Q: What is the target?

A: It is a tail terminator protein from a marine sediment metagenome, possibly just one domain of it. The binder is a helical minibinder of 91 residues.

Q: Where does the binder sit, given these sequences?

Target: MAYANVAYETFLTGMETILREEFKGSASVYIAEIPEAQTGIAIRLWYLGFEAVDPPFLAVAQEYRHSAEVIVSLPEGDEIVETIDARLEFMSRALRILNDNKNYSPSSVYKWHDGVGDEGEKQEPEIDAETGLKIKEEGWRFIYSATVTEPIA

Starting binder: SAFQILKDRFAEIRAESADNPGENLERNREELLELIRRLDFPDDAREMLRAIVEQWAEQMRKVAGLGDESAVIRVFNLAEVAFEVVAQQNS

Predicted structure:
Amino acid sequence: MAYANVAYETFLTGMETILREEFKGSASVYIAEIPEAQTGIAIRLWYLGFEAVDPPFLAVAQEYRHSAEVIVSLPEGDEIVETIDARLEFMSRALRILNDNKNYSPSSVYKWHDGVGDEGEKQEPEIDAETGLKIKEEGWRFIYSATVTEPIA
Amino acid sequence: SAFQILKDRFAEIRAESADNPGENLERNREELLELIRRLDFPDDAREMLRAIVEQWAEQMRKVAGLGDESAVIRVFNLAEVAFEVVAQQNS
């Protein structure tokens, strides 16, 4: 069996599960998409890549360091004060809950450790000058990484 | 099944080892090898399961006394995933 891209999807859905349990209905969690309209706080996950960490374990299992971007944004049209306070609150909650789940097992064949997010930074909005479409929303972004044990074959 | 009995016992060993990962290492290794010998596994699976236990024990000997929680978690994660892969290959 070749390496399938299943491993990165499991990392993302694992993060999605952690975030959805923390936020429930107070924020929506999206993987690799920008919805045209949203009515609440959104947390978006974008896969950044992986690298092998150590040699294989008996040619059966191996470790990869996966990384993903976490972007917390608010719906358009909110008042600046409410938006700023909510964004900072939700970013800190998202970072905290992912760091609290530094050792997590999405399945019996997928286990991670040393999950950690960086300090993050503000994301400035970006609009495509030719189309006028928003390609980045204003928000706060950080990178979460974890060392994952997964099957080779 | 034999695979489920082995996986369940390993999970118990992991939980029992949380506070002192090296304390019963050799006794636990011997118990796991006896389970692998005694239970009804295909011959090819039995050979690989023994190899997993030996590699787990070897790596645990290197890390258990270091106070490095992440290294202990890594070694248990590797063994558990390896056990599951062998189980799935023989289902």

A: It lies across several strands and loops. The target offers a hydrophobic patch at Phe57, Leu58 and Val60, acids at Asp54 and Glu63, a stretch from Ser108 to Asp114 that includes Lys111, and a strand from Thr149 to Pro151. The binder's helix 4 runs along most of this, while helix 3 leans on the hydrophobic patch. All structures and outcomes here are computed, and none has been measured. Each round edits the best design so far and is compared with it.

Q: The first round is Ala51Arg, in helix 3, where the alanine only grazes the target's Leu58. What happens?

A: The edit is predicted to be beneficial and is carried forward. Arg51 packs against Leu58, probably because the hydrocarbon stem of arginine reaches a surface that a methyl group can hardly cover.

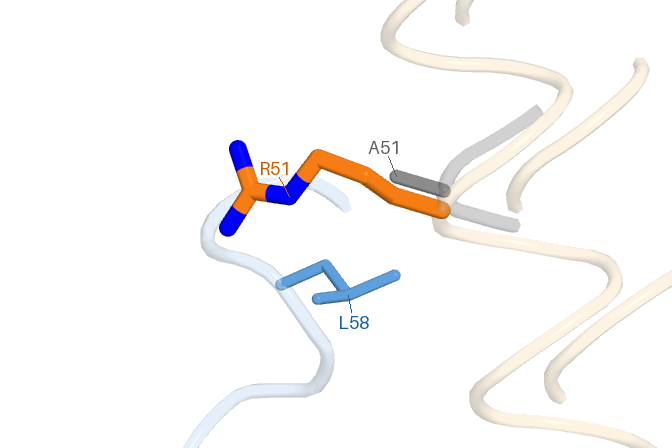
Ala51Arg beside the target's Leu58, with the old side chain in gray, the new one in orange and target residues in blue. In every panel, a dashed line is a polar contact in that particular model; a bond that most other predictions lack is treated as absent in the text.

Q: What about Asn77Lys with Val81Ala, both in helix 4? Asn77 rests on the target's Lys111, and Val81 sits among its Val109, Lys111, Thr149, Glu150 and Pro151.

A: The pair ranks far worse and is dropped. No reliable pose emerges. Lysine may be repelled by Lys111, and alanine may leave a hollow where valine fits, but the effects cannot be separated.

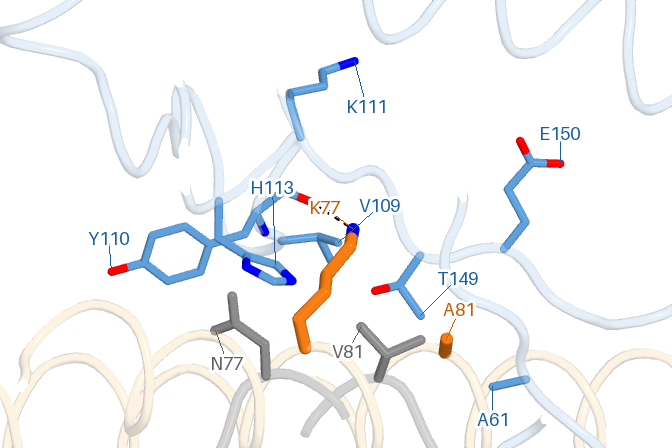
Val81Ala and Asn77Lys, with target residues including Val109, Lys111 and Thr149.

Q: Suppose Val81Ala comes with Asn77Leu and Ala82Gly, where Ala82 touches the target's Phe57?

A: That is computed to be strongly unfavorable and is not kept. Leu77 meets the target's Tyr110, Ala81 retains only Pro151, and Gly82 just brushes Val60. The binder's Ser70 gains a hydrogen bond to the target's Asn103, but packing is lost at binder positions 52, 73 and 78. The smaller side chains probably underfill the interface, and glycine may also loosen the helix.

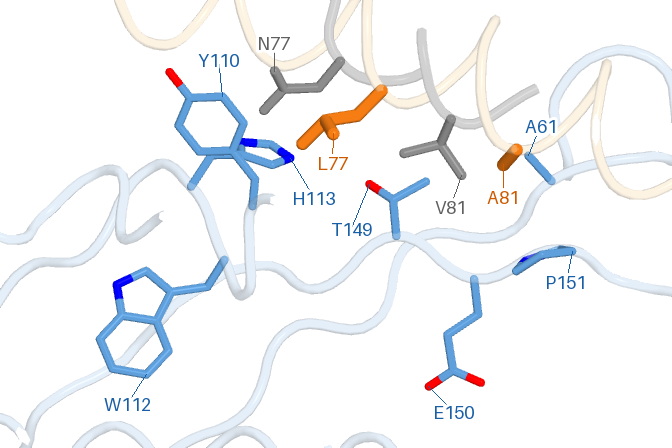
Val81Ala and Asn77Leu, with target residues including Tyr110, Thr149 and Pro151.

Q: How do Leu78Trp, Val81Ile and Ala82Trp fare? Leu78, next to Asn77 in helix 4, lies against the target's Phe57, Glu63 and Thr149.

A: They are predicted to diminish binding sharply and are discarded. The complex cannot be modelled with confidence. All three add bulk in the middle of the interface, so crowding is a plausible cause.

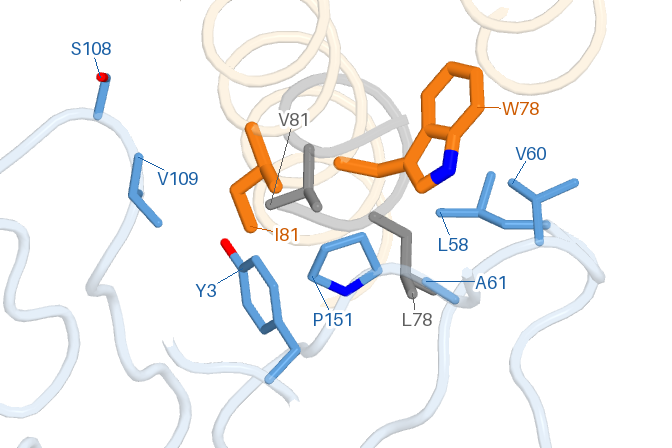
Val81Ile and Leu78Trp, with target residues including Val60, Val109 and Pro151.

Q: Next come Gln55Glu, Arg74Leu and Gln88Val. Gln55, in helix 3, lies on the target's Phe57 and Leu58. In helix 4, Arg74 forms salt bridges with its Asp54 and Glu63 and touches His113, while Gln88 skims Ser108 and Val109.

A: This set ranks far worse and is set aside. Glu55 keeps the same partners, and Val88 reaches the target's Met1 and Tyr3. Leu74 still touches Glu63 but cannot form salt bridges. Losing that charge pairing is the likeliest cost, although the round does not isolate it.

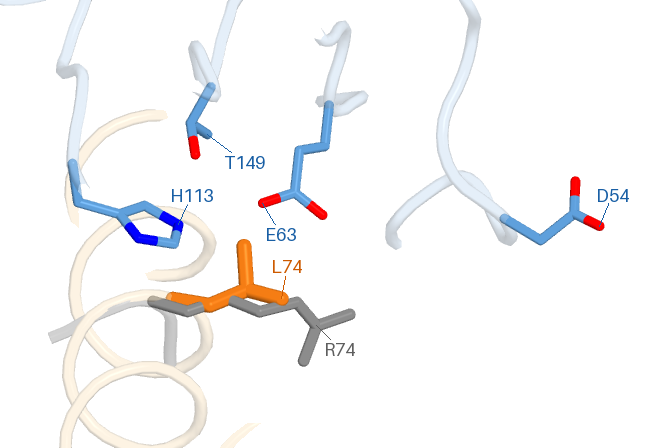
Arg74Leu near the target's Asp54, Glu63, His113 and Thr149.

Q: And Arg51Leu, Ser70Thr and Leu78Met? Arg51 covers the target's Leu58, Leu78 touches its Phe57, and Ser70, early in helix 4, hydrogen-bonds to its Asp114.

A: The variant is expected to be a weaker binder, so it goes no further. Met78 keeps leucine's partners, but Leu51 scarcely reaches Leu58 and Thr70 loses the hydrogen bond. Either loss could contribute.

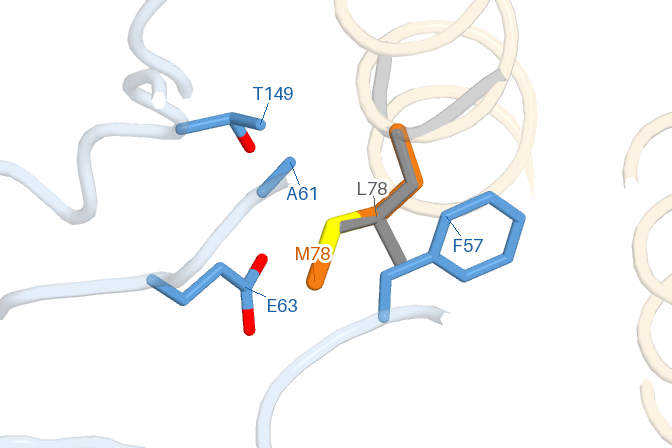
Leu78Met among the target's Phe57, Ala61, Glu63 and Thr149.

Q: What of Met48Val, Arg74His and Ala82Tyr? Met48, in helix 3, now only grazes the target's Leu58, while Arg74 holds the acids and Ala82 faces Phe57.

A: Together they are predicted to be highly deleterious and are dropped. Their placement on the target is uncertain. Histidine is shorter than arginine and mostly uncharged, so it probably serves the acids poorly, and tyrosine may not fit at position 82.

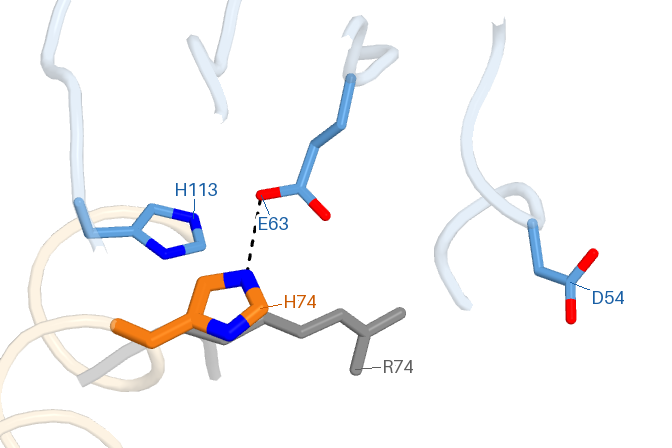
Arg74His near the target's Asp54, Glu63 and His113.

Q: Another round combines Ser70Thr, Ala82Ile and Gln88Glu, at the residues facing the target's Asp114, Phe57 and Ser108, respectively. What is the result?

A: It ranks far worse and is not retained. Thr70 touches the target's His113 and Asp114 without the hydrogen bond, Glu88 reaches Met1, and Ile82 spreads over Phe57, Leu58, Val60 and Ala61. Meanwhile the binder's Ile73 leaves His113. Isoleucine may wedge the helix out of position, so wider contact need not mean a better fit.

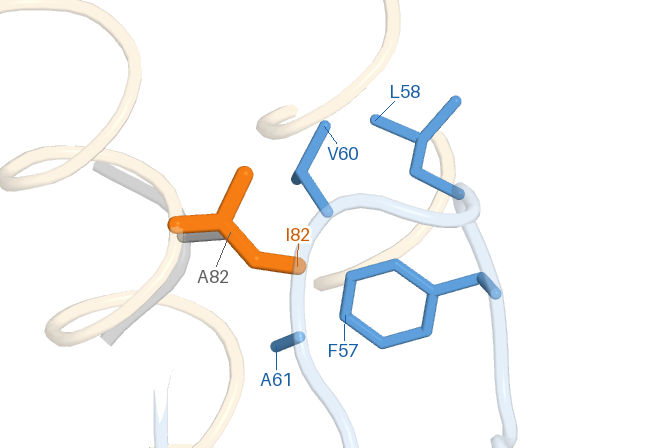
Ala82Ile beside the target's Phe57, Leu58, Val60 and Ala61.

Q: What about Val81Tyr, Ala82Trp and Gln88Gly? Val81 is nestled against the target's strands, Ala82 meets its Phe57, and Gln88 is at the rim.

A: The combination is computed to be very unfavorable and is discarded. It has no dependable pose, possibly because adjacent aromatic rings need more room than this surface offers.

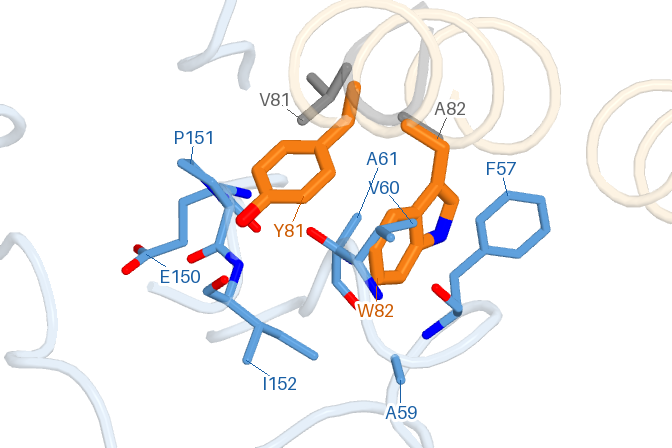
Val81Tyr and Ala82Trp laid onto the earlier design's pose, with target residues including Phe57, Val60 and Pro151.

Q: And Arg74His with Val81Phe, replacing the residue that pairs with the target's acids and the one between its Val109 and Pro151?

A: A much weaker binder is expected, and neither edit is kept. Again the pose is unresolved. Lost salt bridges, an oversized ring or both could be responsible.

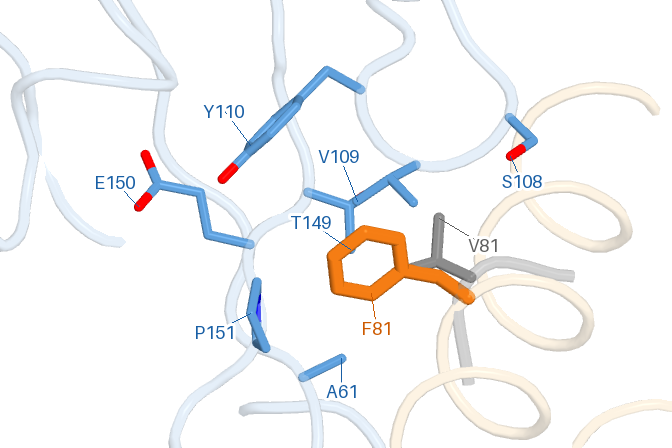
Val81Phe, with target residues including Val109, Thr149, Glu150 and Pro151.

Q: In helix 3, Arg51Val and Gln55Glu change residues that lie on the target's Leu58, with Gln55 also on Phe57. How do they do?

A: They rank worse and are left behind. Both new residues keep the same partners, so the contacts do not explain it. Valine is a poorer helix former, and glutamate puts a charge beside a hydrophobic patch, either of which might matter.

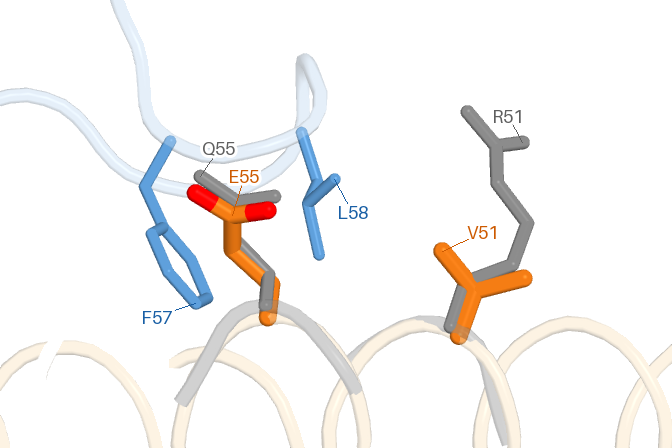
Gln55Glu and Arg51Val beside the target's Phe57 and Leu58.

Q: What happens with Ile73Ser and Arg74Tyr? Both original residues touch the target's His113, and Arg74 also makes its salt bridges.

A: The pair is predicted to diminish binding greatly and is dropped. No trustworthy arrangement is found. Tyrosine cannot supply the positive charge that the acids seem to favor, though serine's share is unknown.

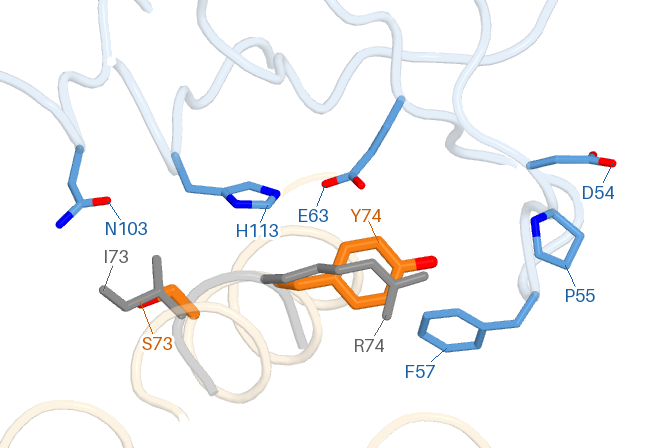
Arg74Tyr and Ile73Ser, with target residues including Asp54, Glu63 and His113.

Q: Suppose Arg74Tyr comes instead with Gln59Leu and Asn77Val? Gln59, in helix 3, lightly touches the target's Phe57, and Asn77 rests on its Lys111.

A: This is computed to be strongly unfavorable too and is not kept. The pose stays uncertain. Removing both the charge at position 74 and the amide at position 77 may leave polar target groups without partners.

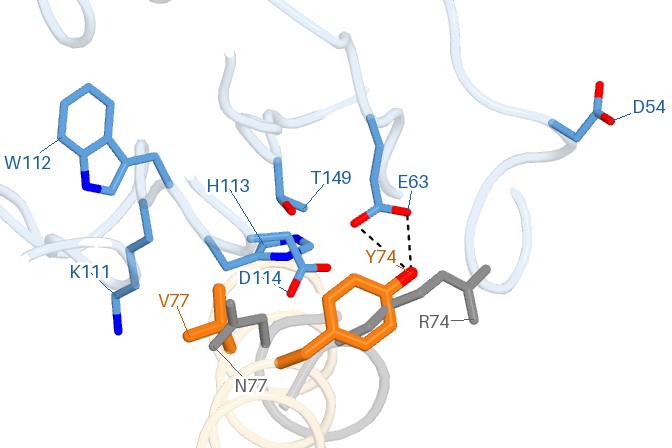
Arg74Tyr and Asn77Val, with target residues including Asp54, Glu63, Lys111 and Trp112.

Q: Asn77Gln alone lengthens the side chain on the target's Lys111 by one carbon. What does that do?

A: It ranks far worse, so asparagine stays. Gln77 still touches Lys111, but the binder's Ile73 loses the target's His113. That hardly accounts for so large a drop, though it suggests that even a little extra length disturbs the seating of the helix.

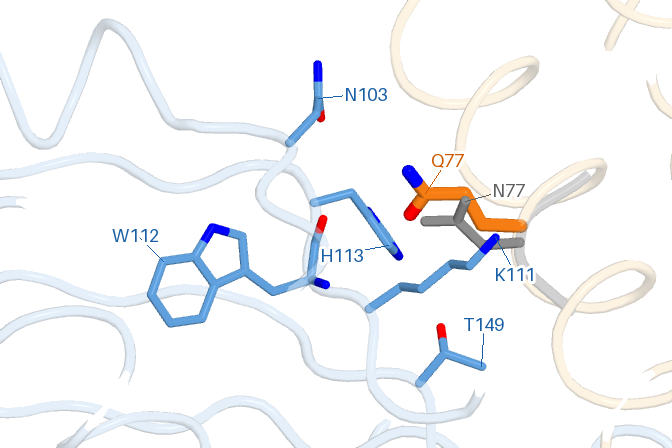
Asn77Gln, with target residues including Lys111, Trp112 and His113.

Q: How about Ser70Val, Asn77Leu and Leu78Lys? The original residues meet the target's Asp114, Lys111 and Phe57, respectively.

A: They are predicted to be highly deleterious and are discarded. With no credible pose, the cause is open. Valine cannot make serine's hydrogen bond, leucine lacks the amide, and lysine brings a charge to a partly hydrophobic spot.

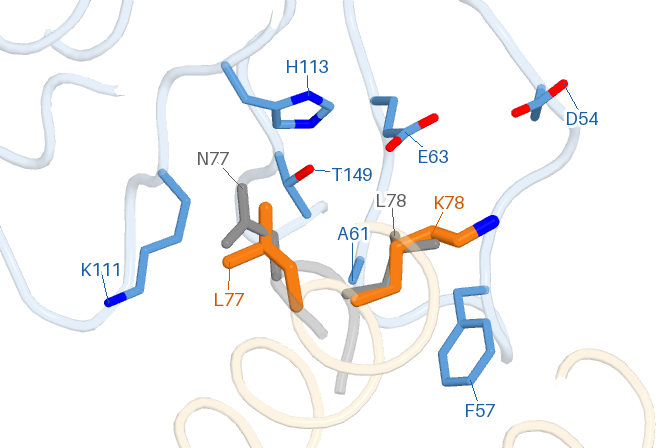
Leu78Lys and Asn77Leu, with target residues including Phe57, Glu63 and Lys111.

Q: What about Gln4Arg, Gln55Ser and Ile73Ala? Gln4, in helix 1, has no lasting target contact. Gln55 lies on the target's Phe57 and Leu58, and Ile73 on its His113.

A: They are predicted to boost binding, and all three are carried forward. Arg4 makes no stable contact, Ser55 keeps Phe57, and Ala73 meets the target's Asn103. The binder's Glu69 gains a salt bridge to the target's Lys102, Met48 settles on Leu58, and Ser70 switches its hydrogen bond from Asp114 to Asn103. Its Leu78 and Glu84 let go of the target's Thr149 and Ser108, respectively. Smaller side chains may let the helix settle toward the Lys102 loop, but no single edit can be credited.

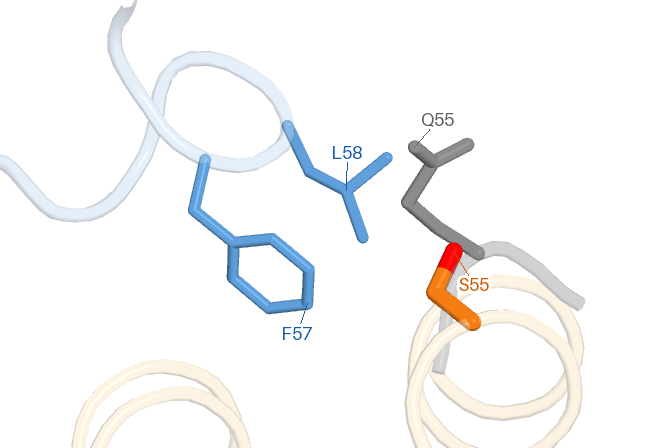
Gln55Ser beside the target's Phe57 and Leu58.

Q: Phe83Leu and Gln89Glu change helix 4 residues with no persistent target contact. What follows?

A: The pair ranks better and joins the best design so far. Neither new residue holds on to the target, although the binder's Glu84 regains the target's Ser108. The contacts explain little here, and the effect may be indirect, through the binder's own packing or charge.

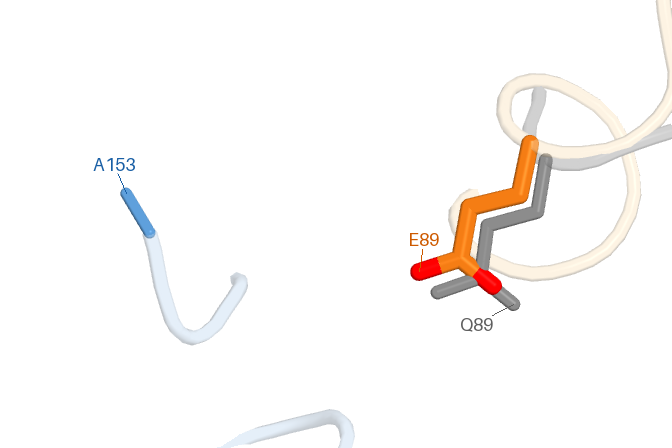
Gln89Glu near the target's Ala153.

Q: And Asn77Leu alone? In this design Asn77 touches the target's Lys111 and hydrogen-bonds to the backbone of its Trp112.

A: It is expected to be a far weaker binder and is dropped. Leu77 moves to the target's Tyr110 and Thr149, and the backbone bond disappears. The binder also loses the Glu69 salt bridge and the packing of Glu80 on the target's Lys111. Its Arg14 is no longer close to that like-charged lysine, but this evidently does not compensate. Since glutamine also fares badly, the position seems to need both asparagine's polarity and its short reach.

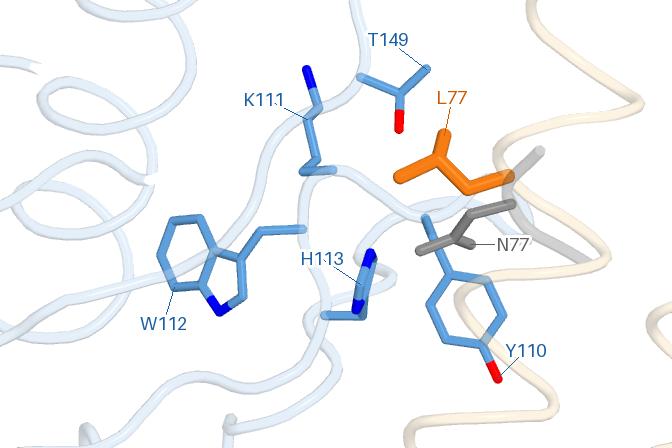
Asn77Leu, with target residues including Tyr110, Lys111, Trp112 and Thr149.

Q: Which design is best overall?

A: The one carrying Gln4Arg, Ala51Arg, Gln55Ser, Ile73Ala, Phe83Leu and Gln89Glu. It ranks far better than the start, and its interface is predicted with confidence.

Final binder: SAFRILKDRFAEIRAESADNPGENLERNREELLELIRRLDFPDDAREMLRRIVESWAEQMRKVAGLGDESAVARVFNLAEVALEVVAQENS

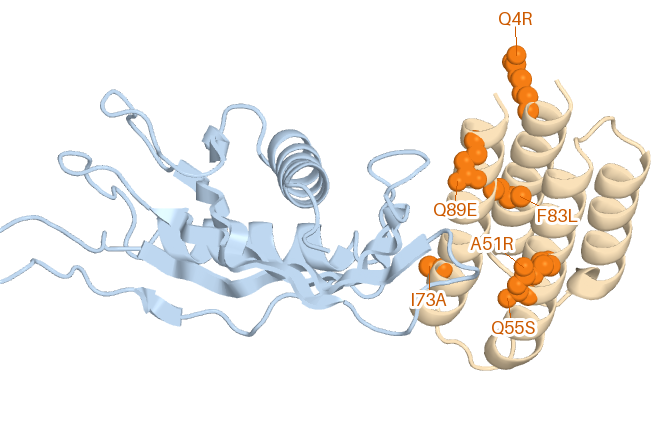
The whole final complex, with the target in pale blue, the binder in pale orange and side chains that differ from the start as orange spheres.

Q: What does this target want from a binder?

A: The predictions favor a closely fitted helix 4. The clearest case is the binder's Asn77, a short amide that reaches the target's Trp112 backbone. They also favor Arg74 against the target's Asp54 and Glu63, hydrophobic Leu78 and small Ala82 against its Phe57, and compact Val81 between its Val109 and Pro151, although these positions are only changed alongside others.

Around that core, the binder's Glu69 and Glu80 pair with the target's Lys102 and Lys111, Ser70 bonds to its Asn103, and Val85 covers its Val60 and Pro151. The predicted gains come toward the edges, from a long arginine at binder position 51 over the target's Leu58, and from combinations that include small residues at positions 55 and 73 or changes outside the interface.

The predictions argue against replacing Asn77, removing the charge at position 74, enlarging or shrinking positions 81 and 82, and, less certainly, placing an acid at position 55.